# Tuning a minibinder for a putative Staphylococcus transcriptional regulator

The starting design is an 84-residue minibinder with three strands and two helices, set against a putative transcriptional regulator from Staphylococcus, or possibly one domain of it.

Target: MRFTDMAVVFDKAQSILNNNHAITESYIPSALEREKFASTFIGNAISMPHGNPKEVLKSHVIVFKHEQGLLWKQNKVKLVFFLAITEADIPIMKKIIHNIADLTENDVDQYLLLDEQVLQKKIMTLIRE

Starting binder: SRSSSRLLIREVLDTPDYRFIVTVYKVTDDGDPLIIIIISIKPKDTEEARRRRRRLRREEERERDDENESLEEFMRRIIRRRRQ

The binder's third strand pairs with the target's backbone from S59 to K65. Its first two strands lie against the target helix running from E116 to I127, while its second helix covers a largely nonpolar patch around the target's M48 and I97.

All structures and outcomes here are computed, with each effect drawn from comparing predicted interfaces and none measured. Each variant is compared with the template, the best design so far, and its mutations are kept only if it does better.

## L to Y at position 13, L to R at 56, E to R at 72

What do larger, polar side chains do on the first strand and both helices? The predicted effect is neutral. Y13 trades the target's I127 for M124 and a hydrogen bond to Q120. R56 leaves the target's P91, and R72 cannot keep the salt bridge to its R34, so gains and losses may cancel.

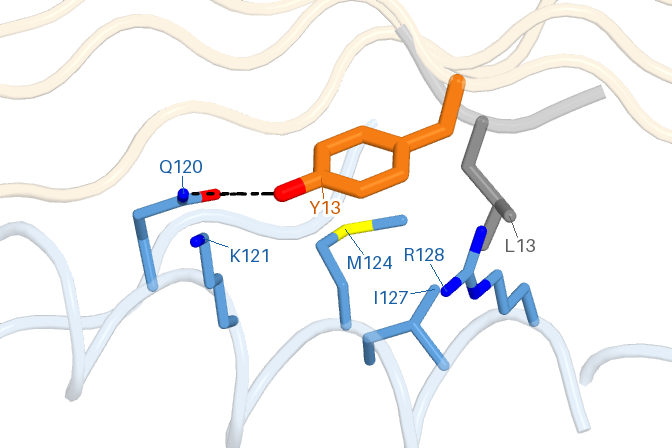
L to Y at position 13 near Q120, M124, I127 and R128, with the old side chain gray, the new one orange and target residues blue. Throughout, dashed lines are the polar contacts of just the one model drawn; the text goes by what most predictions agree on, which may be fewer bonds.

## I to E at position 9, R to Q at 64

How do an acid on the first strand and an amide in a loop fare? The variant ties with the template in silico. E9 keeps the target's Q120 but lets go of E116 and Q117, and Q64 only grazes K94. The original isoleucine's packing seems dispensable.

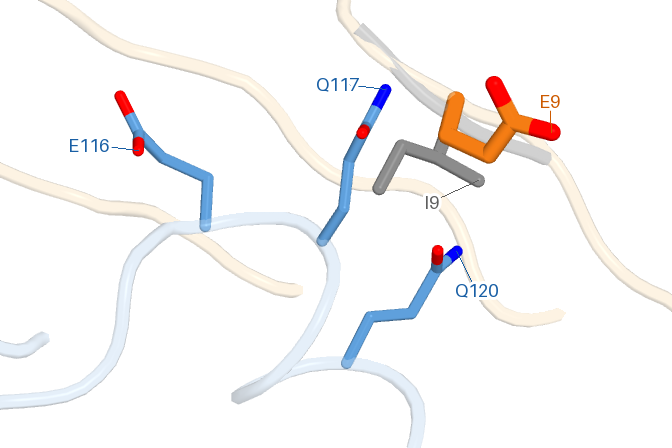
I to E at position 9, beside the target's E116, Q117 and Q120.

## V to I at position 22, I to V at 37

What if the second strand gains a methyl group and the third loses one? The prediction hardly moves. I22 shifts from the target's Q120 toward I127, staying on M124. V37 retains the backbone pairing with V63 and the packing against L119 and I123. Both remain branched and nonpolar, which suits strands facing a greasy surface.

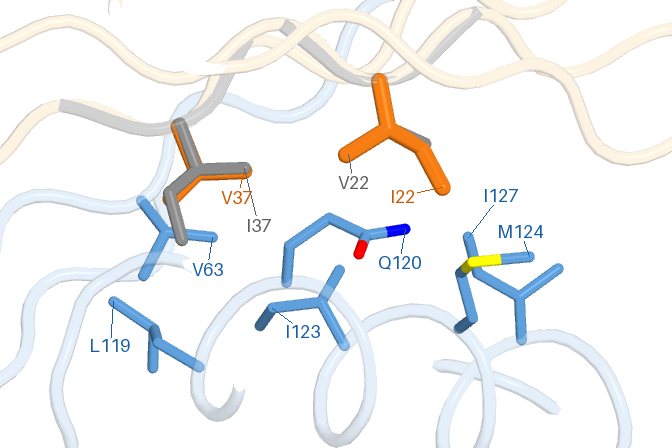
V to I at position 22 and I to V at 37, among the target's V63, L119, Q120, I123, M124 and I127.

## R to W at position 2, P to E at 33

Do the binder's opening loop and the start of its third strand matter? Performance in silico stays level. Neither residue at position 2 holds on to the target. P33 only skims the target's F3, K65 and H66, and E33 sits near the like-charged E116 without an evident net cost.

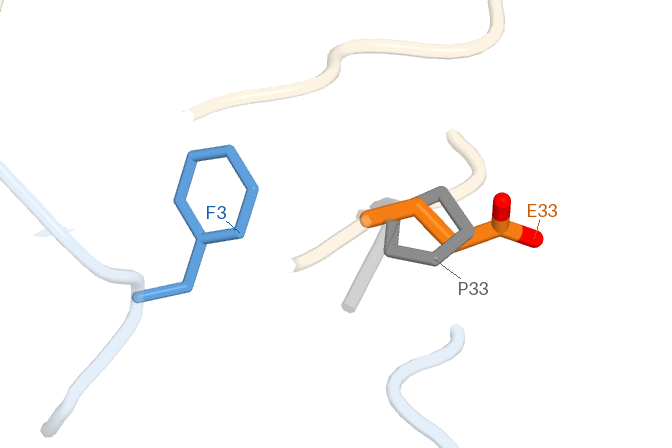
P to E at position 33, with the target's F3.

## L to S at position 13, D to A at 29

What comes of trimming side chains on the first two strands? There is no clear predicted effect. S13 replaces packing on the target's I127 and R128 with a hydrogen bond to R128. A29 loses the bond to the target's M1 backbone but still touches F3. New polar contacts from the binder's E11 may compensate.

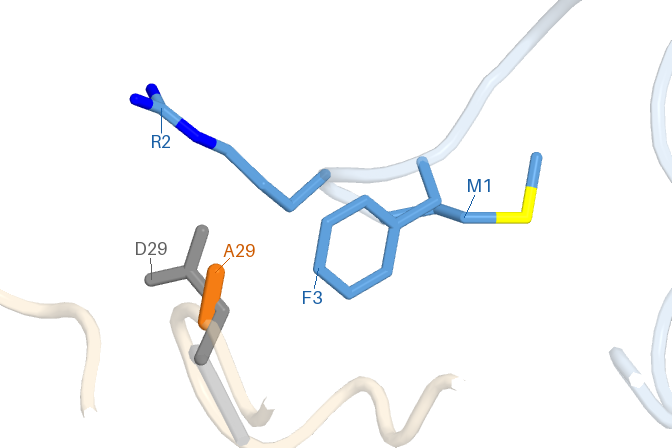
D to A at position 29, beside the target's M1, R2 and F3.

## P to A at position 33, E to W at 69, R to Q at 82

How does the model respond to mutations in the third strand, a loop and the second helix? It rates the variant on a par with the template. A33 and W69 stay peripheral, like the residues they replace. Q82 keeps arginine's packing on the target's I42 and A101 and its hydrogen bond to the A101 backbone, losing the one to L103. A neutral donor appears sufficient here.

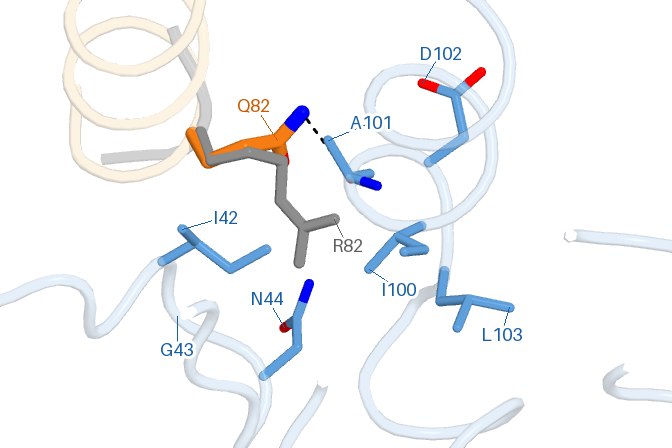
R to Q at position 82, near the target's I42, A101 and L103.

## L to R at position 8, P to T at 33

What do polar residues bring to the first and third strands? The computed result is essentially unchanged. R8 gives up leucine's contact with the target's E116 and forms no lasting salt bridge in return. T33 remains at the fringe, again suggesting a permissive position.

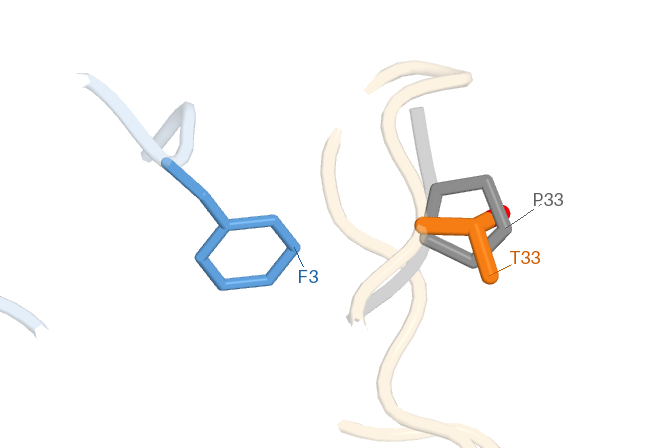
P to T at position 33, with the target's F3.

## I to V at position 37, I to Q at 41, F to M at 74

What happens when the third strand and second helix change together? The variant underperforms badly in silico. V37 keeps its pairing but loses the target's L119 and I123. Q41 adds a hydrogen bond to D89, and M74 touches K94, I97 and H98 just as phenylalanine does.

V37 is tolerated alongside I22, so suspicion falls on the polar Q41, the missing ring at 74, or the combination.

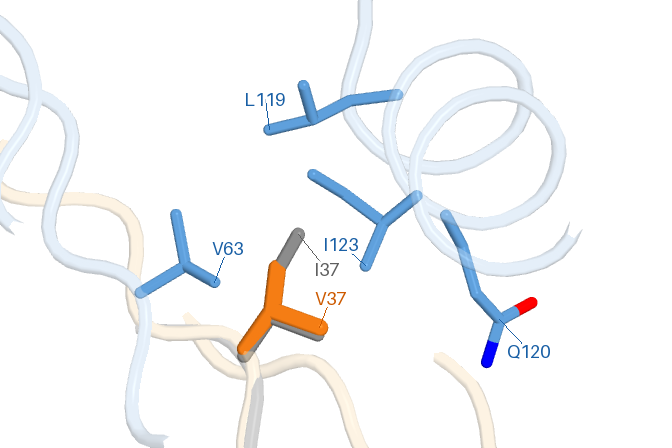
I to V at position 37, among the target's V63, L119, Q120 and I123.

## I to R at position 9, E to L at 63, L to F at 71

How does a new charge on the first strand combine with greasier helices? This variant outperforms the template in silico and replaces it, carrying all three mutations forward. F71 keeps leucine's contacts with the target's P53 and I90 and also reaches I97, plausibly filling that nonpolar patch better. R9 stays on Q117 and Q120 but leaves E116, and position 63 has no persistent contact before or after. The gain cannot be assigned to one mutation.

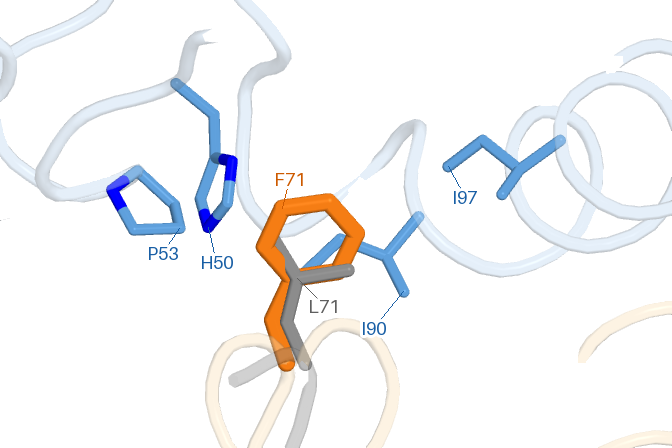
L to F at position 71, among the target's H50, P53, I90 and I97.

## E to D at position 11, D to S at 32, R to E at 82

What follows from shortening two strand residues and reversing a charge on the second helix? The predicted effect is negative. D11 loses the target's Q120, and S32 gives up the hydrogen bond to Q68. Unlike arginine or glutamine, E82 cannot donate a hydrogen bond to the target's A101 backbone. It also sits near the acidic D102, so repulsion may contribute.

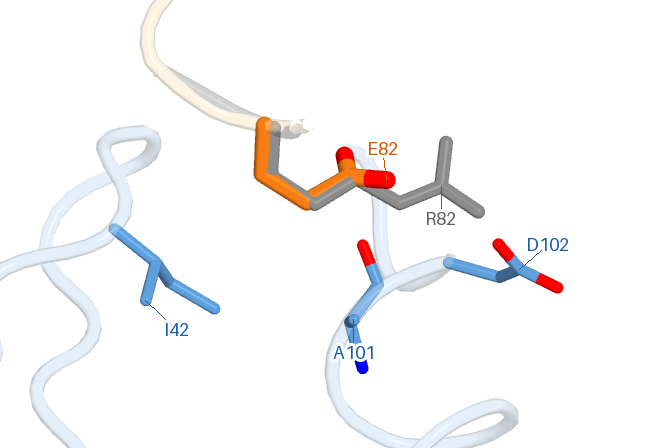
R to E at position 82, near the target's I42, A101 and D102.

## F to V at position 20, L to A at 34, F to D at 74

Can smaller residues stand in for bulky ones on the strands and second helix? The variant falls far below the template in silico. V20 still meets the target's I127, but A34 loses F64 and H66, keeping only F3. D74 swaps packing across the target's K94, I97 and H98 for a salt bridge to K94. That charge pair probably cannot repay so much lost nonpolar contact.

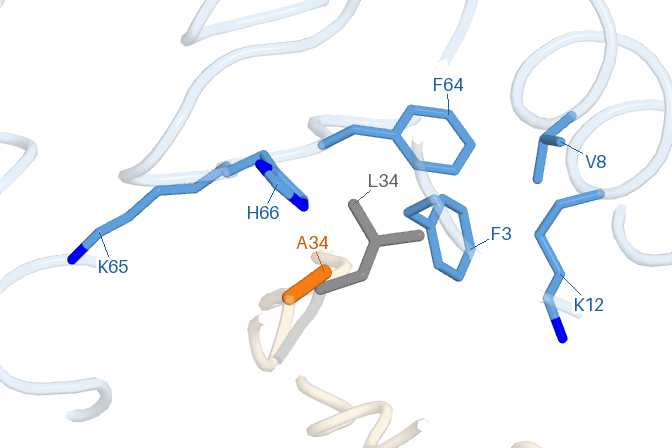
L to A at position 34, near the target's F3, K12, F64 and H66.

## V to N at position 22, D to T at 32, I to H at 78

How do neutral polar residues fare on the second and third strands and second helix? The predicted effect is strongly negative. N22 adds a hydrogen bond to the target's Q120, T32 loses the one to Q68 while staying alongside it, and H78 settles against H98, which isoleucine only brushes.

These contacts hardly explain the drop. One possibility is that partly burying polar groups at 22 and 78 is costly.

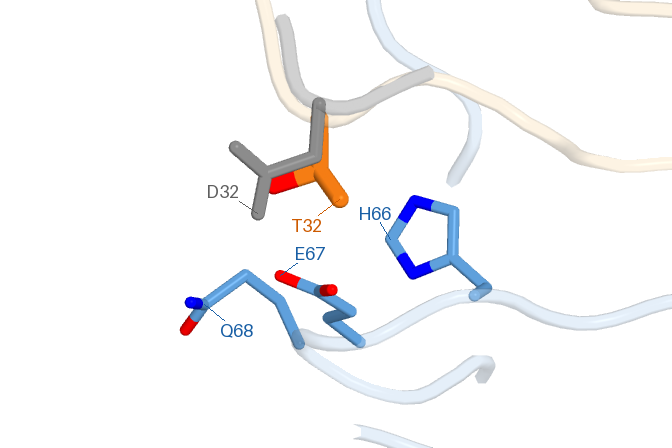
D to T at position 32, beside the target's H66, E67 and Q68.

## V to I at position 24, I to V at 37

What if the second strand grows at 24 while the third shrinks? The predicted effect is positive, and both mutations enter the template. I24 keeps the target's Q120 and exchanges the charged E116 for the nonpolar L119. V37 releases L119 but holds V63 and I123. Since V37 brings no gain in its earlier combinations, the benefit may come from I24 or from this handover of L119.

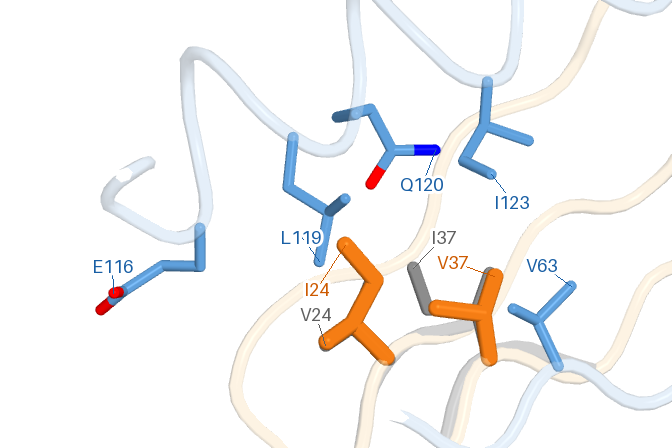
V to I at position 24 and I to V at 37, among the target's V63, E116, L119, Q120 and I123.

## V to R at position 22, D to T at 30, I to T at 41

Is there room for polar residues on the second and third strands, along with a loop change? The variant underperforms in silico. R22 loses the target's I123 and M124 and the backbone hydrogen bond to Q120. T30 moves from the target's R2 to a hydrogen bond with T4, while T41 keeps S59 and M93 but loses H60. With the N22 and Q41 variants, this hints that both strand positions prefer nonpolar residues.

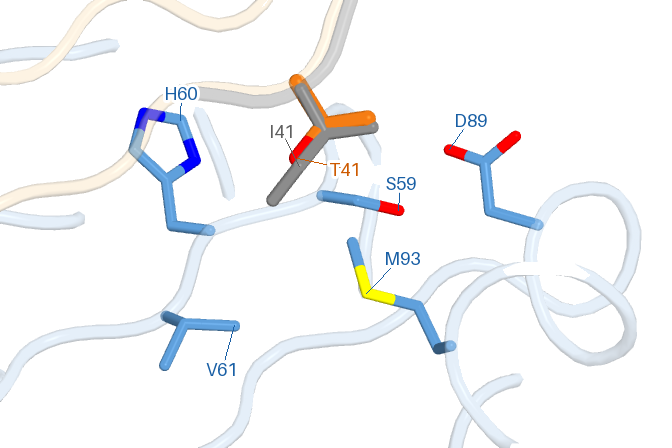
I to T at position 41, near the target's S59, H60 and M93.

## E to Y at position 11, Y to T at 18, P to Y at 43

What happens when tyrosine leaves the second strand and appears on the other two? In silico, the variant underperforms by a wide margin. T18 loses the hydrogen bond to the target's D89 and most contact with I92. Y43 takes over both, where proline only grazes D89. Y11 bonds to the target's Q120 backbone, while the binder's V22 loses its hold on Q120. Recreating contacts from another position may not preserve the fit, and removing proline could also alter the backbone.

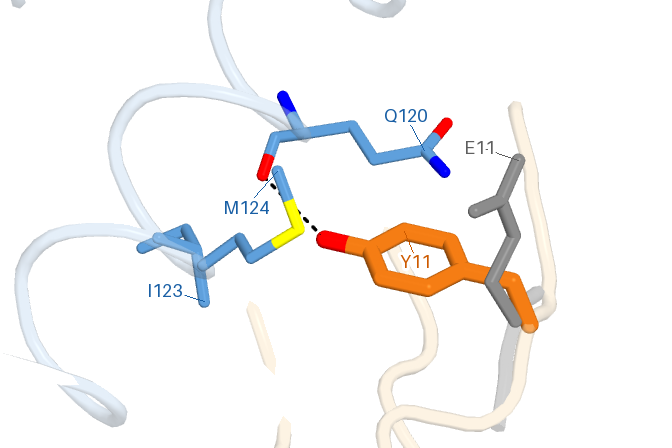
E to Y at position 11, beside the target's Q120, I123 and M124.

## D to P at position 32, V to I at 37, R to F at 64

How does restoring isoleucine on the third strand work with a nearby proline and an aromatic loop residue? The predicted effect is negative. P32 cannot make aspartate's hydrogen bonds to the target's H66 and the backbone of R2 and F3. I37 regains L119, possibly crowding the binder's I24. F64 removes a like charge near the target's K94 and rests on H98, but the binder's E60 loses its salt bridge to K94. The lost polar contacts may outweigh the added packing.

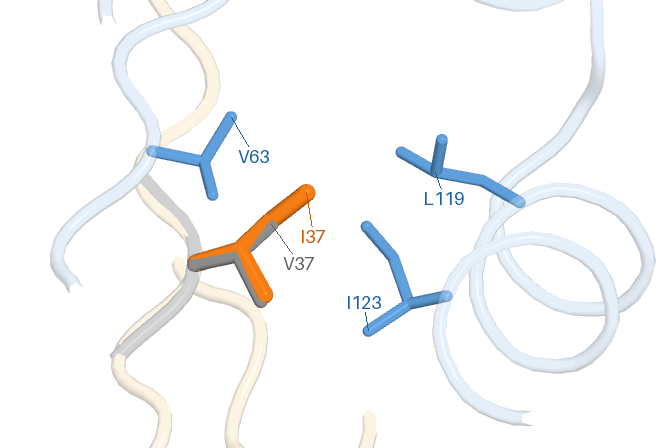
V to I at position 37, among the target's V63, L119 and I123.

## What this target wants from a binder

The best design carries R9, I24, V37, L63 and F71. It far outperforms the starting design in silico, and its interface is predicted with confidence.

Final binder: SRSSSRLLRREVLDTPDYRFIVTIYKVTDDGDPLIIVIISIKPKDTEEARRRRRRLRREEERLRDDENESFEEFMRRIIRRRRQ

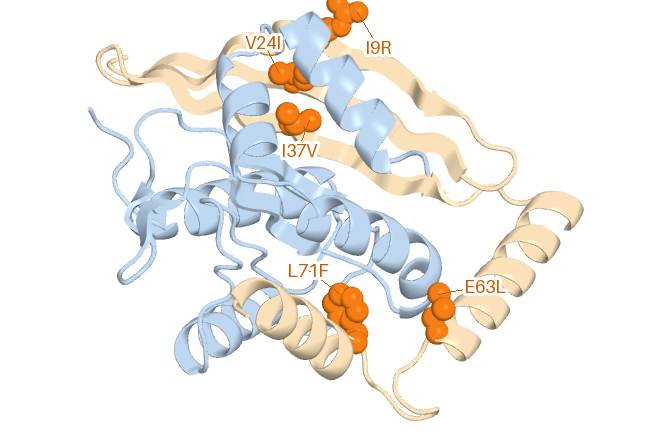
The final complex, with the target pale blue, the binder pale orange and side chains that differ from the start as orange spheres.

The predictions favor backbone pairing from binder positions 35, 37, 39 and 41 to the target's S59 to K65 strand, with branched nonpolar side chains there and at 22 and 24. I24 with V37 is the preferred pair near the target's L119 and I123. They also favor leucine at 34 against the target's F3 and F64, and F71, F74 and M75 around its I97.

Among polar contacts, the model favors keeping the binder's Y18 by the target's D89, aspartate at 32, and a hydrogen-bond donor at 82 for the target's A101 backbone. Binder positions 2, 9, 13 and 33 appear tolerant.

Because mutations come in groups, the warnings are inferences. The predictions argue against polar residues at 22, 41 and 78, an acid at 82, shrinking 34, and removing the rings at 18 or 74.